The surface that this nanobody covered on 4-oxalocrotonate tautomerase from Breoghania sp. was mostly helical. Two helical stretches presented alanines, leucines and other nonpolar side chains among polar and charged ones, and a few loop residues completed the site.

The target sequence: MPLLDVAIASDKIALPCNRIAKILTELTAQHLHKDPMRTAVTIRRIATQDWFIGAAALSQEQGSFSLRIAVSEGTNSPDEMAAYIDAVFAAMNTLAGPVHEVSYVIVEEVPFKQWGFGGLTQFARSAGRAA

The starting nanobody: QVQLVESGGRLVQTGGSLRLSCAASGDVSRIKSMGWFRQAPGKEREFVAAILWSVDLTYYADSVAGRFTISRDNAKNTVALQMNSLKPEDTAIYYCAALARTSSGRYEWYWGQGTQVTVSS

Residues are numbered sequentially along each chain, not by an antibody scheme. The structures and the shifts in binding described here were all predicted by a computational model, and none was observed experimentally.

The first round paired Y59I in the binder's CDR2 with Y107K in CDR3. Y59 had rested against the target's L15, I23, T94 and L95, while Y107 had hydrogen-bonded to D86 and lain against F89 and A90. Under the two changes, the predicted interface became neither stronger nor weaker. I59 kept all its neighbours except T94, and K107 formed a salt bridge with D86 and still reached F89. The new charge pair may have offset the lost packing, though the two effects could not be separated. The starting design stayed the running best.

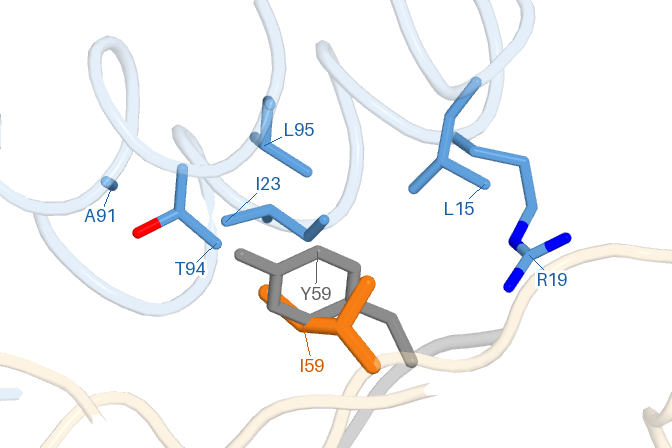
Y59I beside target L15, I23, T94 and L95, with the old side chain in gray, the new one in orange and target residues in blue. The close-ups each come from a single predicted structure, whose polar contacts are dashed; the description keeps to bonds found in a majority of the models.

Next, L52V shortened a CDR2 leucine that sat against the target's A91. The model's guess was that this weakened binding, and it was dropped. The valine only grazed A91, so the leucine's extra reach probably mattered opposite so small a side chain.

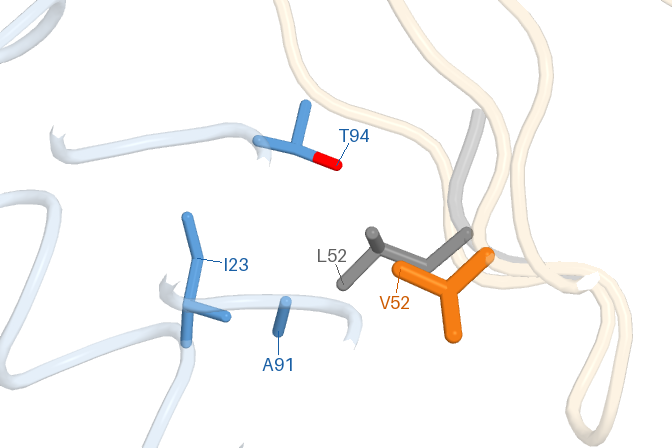
L52V with target I23, A91 and T94.

R106V replaced a CDR3 arginine that had formed a salt bridge with E101, in a target loop. With the valine, the complex was expected to be about as stable as before, and the running best kept its arginine. V106 still leaned on E101, which suggested that the charge pair added little, as is common where water competes for both partners.

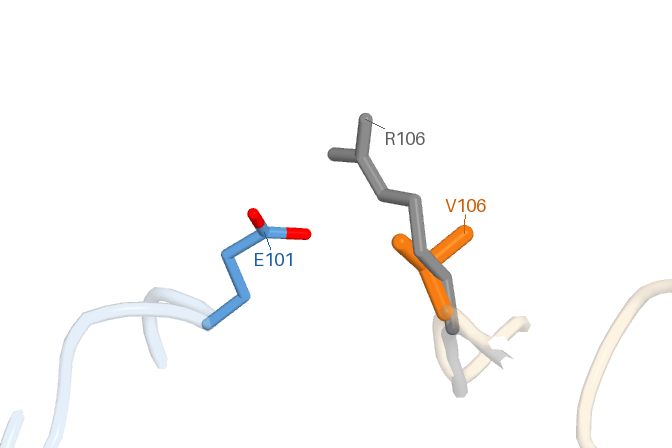
R106V with target E101.

The fourth round combined K32R in CDR1 with Y107D. Both old residues had engaged the target's D86, K32 by a salt bridge and Y107 by a hydrogen bond, with its ring against F89 and A90. Under this pair the modelled interface became weaker, and neither was kept. R32 preserved the salt bridge, but D107 touched only F89, and the binder also lost the links from R106 to E101 and from W109 to N93. I suspected repulsion between the new carboxylate and D86, though this round alone could not assign blame.

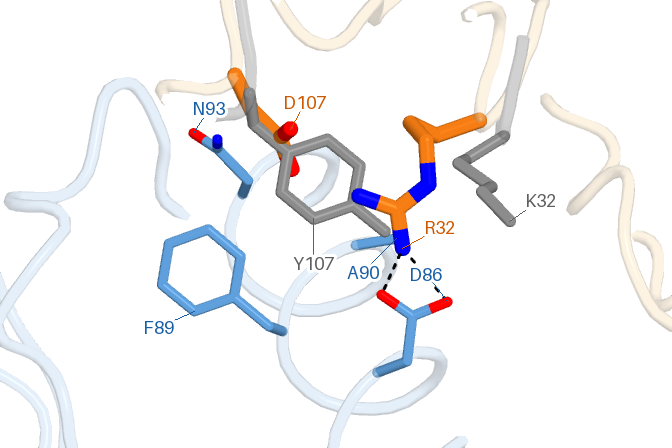
Y107D and K32R with target D86, F89, A90 and N93.

R106H again replaced the arginine paired with the target's E101. The prediction was that binding stayed much the same, so the change was not carried forward. The histidine lay against E101 and hydrogen-bonded to it. With three quite different side chains performing alike, this looked like a tolerant position.

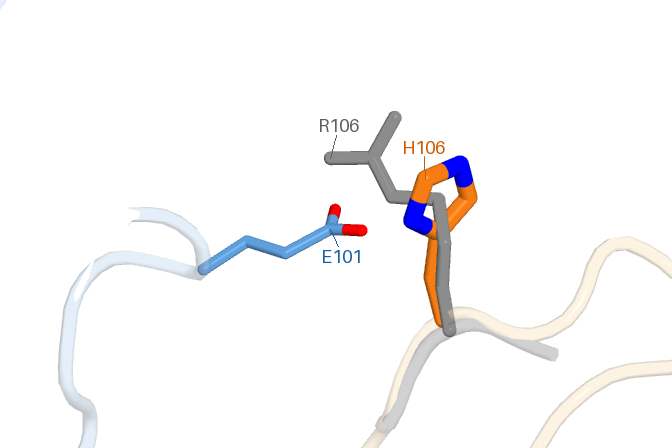
R106H with target E101.

A100V enlarged a CDR3 alanine that had no lasting contact with the target. Once the binder acquired it, the complex was predicted to be more stable, and this became the running best. The valine made no lasting contact either. Elsewhere, the binder's F47 gained the target's T94 and Y107 bonded to the backbone of D86, while the hydrogen bonds from S33 to T94 and from W109 to N93 disappeared. The valine may have shifted how CDR3 sat, but the contacts gave no direct explanation.

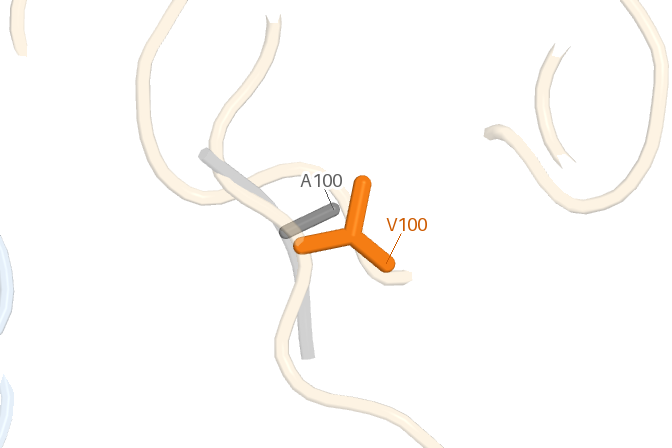
A100V, with no target residue near enough to be drawn.

The seventh round made two CDR2 changes, L52I and L57F. In the running best, L52 lay against the target's L27 and A90, and L57 against E26 and L27. Under these changes the computed interface became weaker, and both leucines stayed. I52 touched A91 instead and F57 met I23 and E26, so neither held L27. The binder also lost the salt bridges from E44 to K12 and from R106 to E101, along with F47's contact with A14. The altered shapes seemed to have disturbed the fit well beyond their own neighbours.

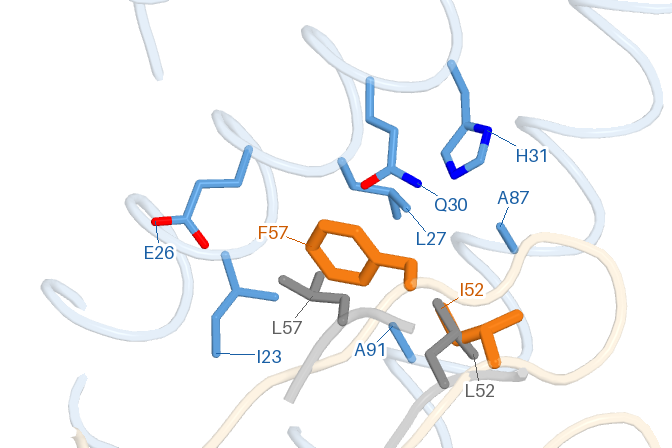
L52I and L57F with target I23, E26, L27 and A91.

L99M exchanged a CDR3 leucine nestled against the target's A90 and N93. The model suggested that this weakened binding, and it was set aside. Methionine reached the same two residues, while the binder's F47 lost T94. The local contacts did little to explain the result, though a more flexible chain may have cost more to hold in place.

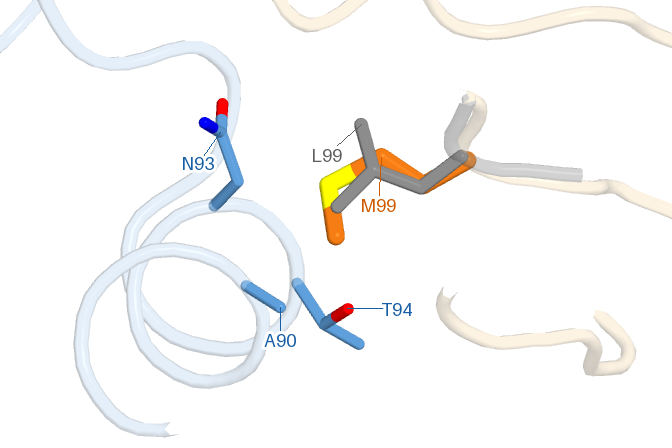
L99M with target A90, N93 and T94.

S33L came next, at a CDR1 serine that by then only brushed the target's T94. With leucine there, the complex was expected to be more stable, and S33L joined A100V in the running best. L33 settled against T94, the binder's Y59 gained a hydrogen bond to that same threonine, and K32 packed against D86, although F47 lost L15. The likeliest reading was that a larger nonpolar side chain filled spare room over the helix.

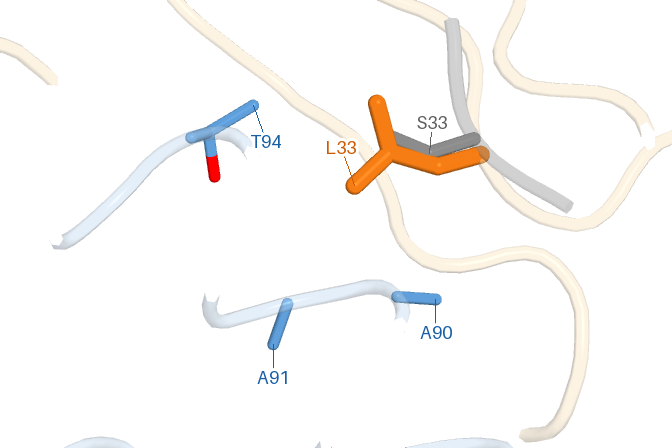
S33L with target A90, A91 and T94.

In the tenth round, L99Y put an aromatic ring in place of the leucine on the target's A90 and N93. Under this change the predicted interface became much weaker, and the leucine was retained. The tyrosine kept both neighbours, added F89 and hydrogen-bonded to N93, so the contacts alone did not account for the loss. Perhaps the ring was too bulky to fit without strain.

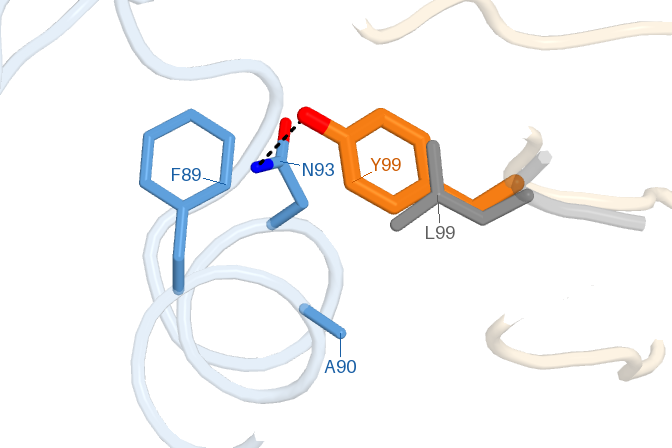
L99Y with target F89, A90 and N93.

S54K and L99S then arrived together. S54, in CDR2, had hydrogen-bonded to the target's H31, and L99 had covered A90 and N93. The model's estimate was that the pair weakened binding greatly, so both were discarded. K54 found no stable partner, S99 traded the leucine's packing for a hydrogen bond to N93, and the binder's L52 picked up A91. Either the lost bond to H31 or the lost nonpolar bulk could have been responsible, or both.

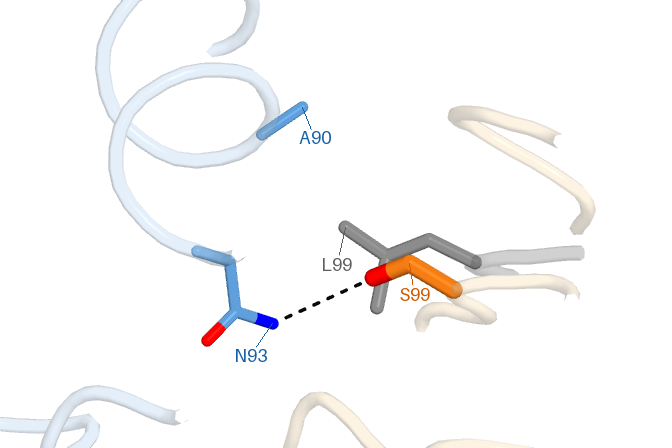
L99S with target A90 and N93.

L52R placed a long, charged side chain where the leucine had been touching the target's L27. With that change, the complex was computed to be far less stable, and the running best stood. The model could not settle on a reliable arrangement of the two proteins, so there were no new contacts to read. Presumably the arginine was too large and too costly to bury among the target's leucine and alanines.

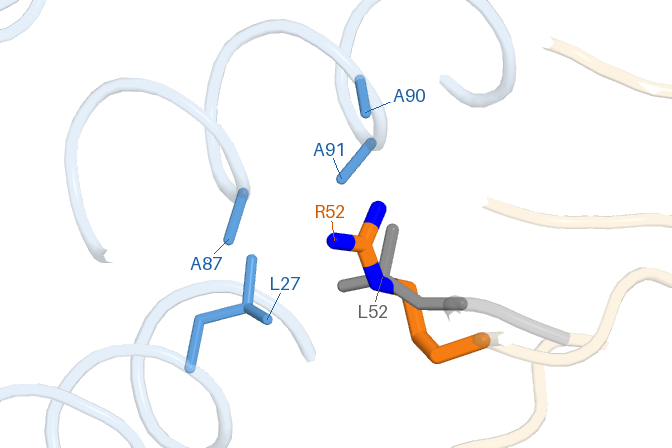
L52R with target L27, A87, A90 and A91.

L33N swapped the leucine resting on the target's T94 for a polar residue of similar size. The modelled interface became weaker under this change, and L33 stayed. The asparagine hydrogen-bonded to T94 and to the backbone of A90, and the binder's L52 gained A91. Those bonds probably did little more than replace bonds to water. Since leucine had now outperformed both serine and asparagine, the site appeared to prefer nonpolar packing.

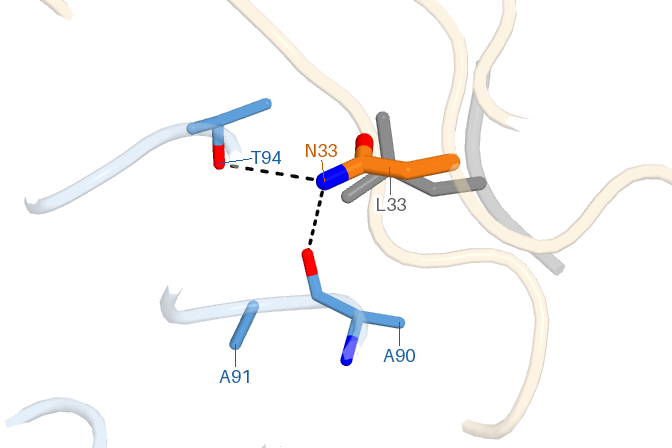
L33N with target A90, A91 and T94.

Y107E replaced the tyrosine that bonded to both the side chain and backbone of the target's D86 and lay over F89 and A90. The prediction was that this weakened binding severely, and it was not kept. No dependable placement of the binder emerged. Repulsion from D86 seemed the likely cause, consistent with the earlier paired changes, in which aspartate here accompanied a loss and lysine did not.

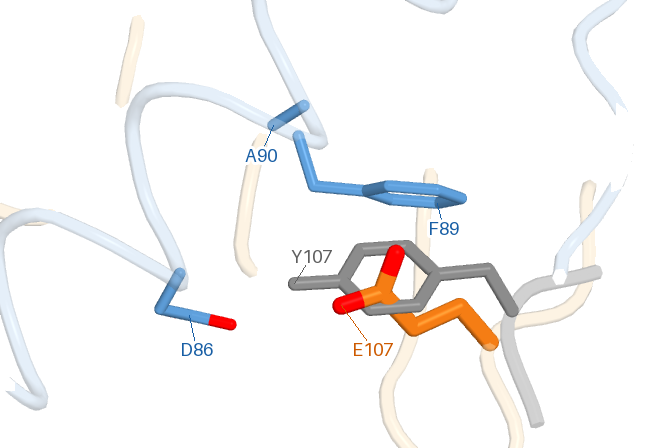
Y107E with target D86, F89 and A90.

The fifteenth round combined K32R with W53F in CDR2. K32 had lain against the target's D86 and formed a salt bridge with it, whereas W53 had no persistent target contact. Once the binder acquired both, the complex was predicted to be more stable, and both entered the running best. R32 engaged D86 as the lysine had, F53 likewise made no persistent contact, and the binder's Y107 lost A90 and its bond to the D86 backbone. These contacts did not explain the gain, and neither change was tested alone.

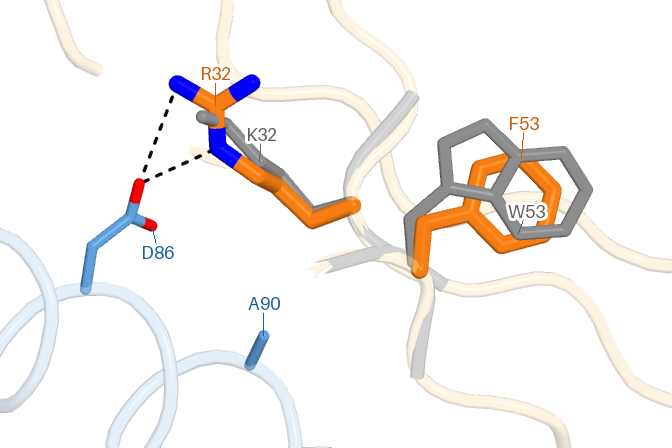
K32R and W53F with target D86 and A90.

S54Y put a large ring in place of the serine hydrogen-bonded to the target's H31. Under this change the computed interface became weaker, and the serine remained. The tyrosine lay against H31 and A83 without the hydrogen bond, while the binder's L52 gained A90 and A91 and Y107 regained A90. The added packing apparently did not replace a short polar link, which the lysine had also lacked.

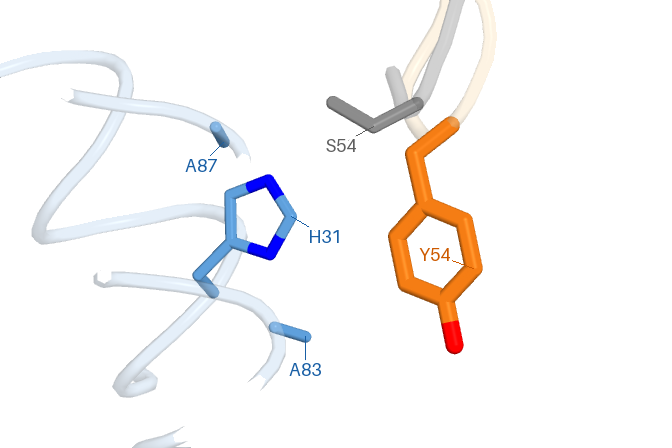
S54Y with target H31, A83 and A87.

The best design overall was therefore that of the fifteenth round, carrying K32R, S33L, W53F and A100V. Its interface was modelled with confidence, and it was predicted to bind far better than the starting nanobody.

Its sequence: QVQLVESGGRLVQTGGSLRLSCAASGDVSRIRLMGWFRQAPGKEREFVAAILFSVDLTYYADSVAGRFTISRDNAKNTVALQMNSLKPEDTAIYYCAALVRTSSGRYEWYWGQGTQVTVSS

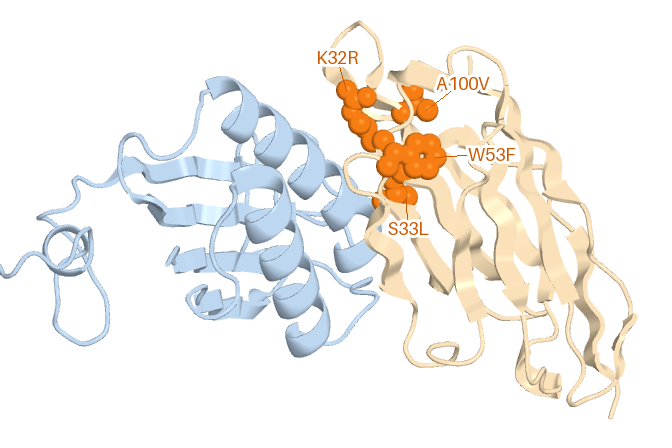
The whole final complex, with the target in pale blue, the binder in pale orange and the side chains that differ from the start as orange spheres.

Taken together, the predictions favored a binder that laid medium-sized nonpolar side chains over the target's helices. Leucine was preferred at binder position 33 against T94, at 52 against L27, and at 99 against A90 and N93. Around these, they favored a small hydrogen-bonding serine at 54 facing H31, and positive or hydrogen-donating groups facing D86, supplied by R32, R101 and Y107. The binder's V55, L57, Y59 and W109 extended the packing, and its framework added F47 and salt bridges from E44 to K12 and from D62 to R19, although none of these was varied alone. Valine at 100 helped without steadily touching the target, the pairing of R32 with F53 was favored as a unit, and position 106 accepted varied chemistry. The predictions argued against an acid at 107, a shorter or charged residue at 52, a more flexible or aromatic one at 99, a bulky one at 54 and a polar one at 33, even where the replacement offered extra contacts.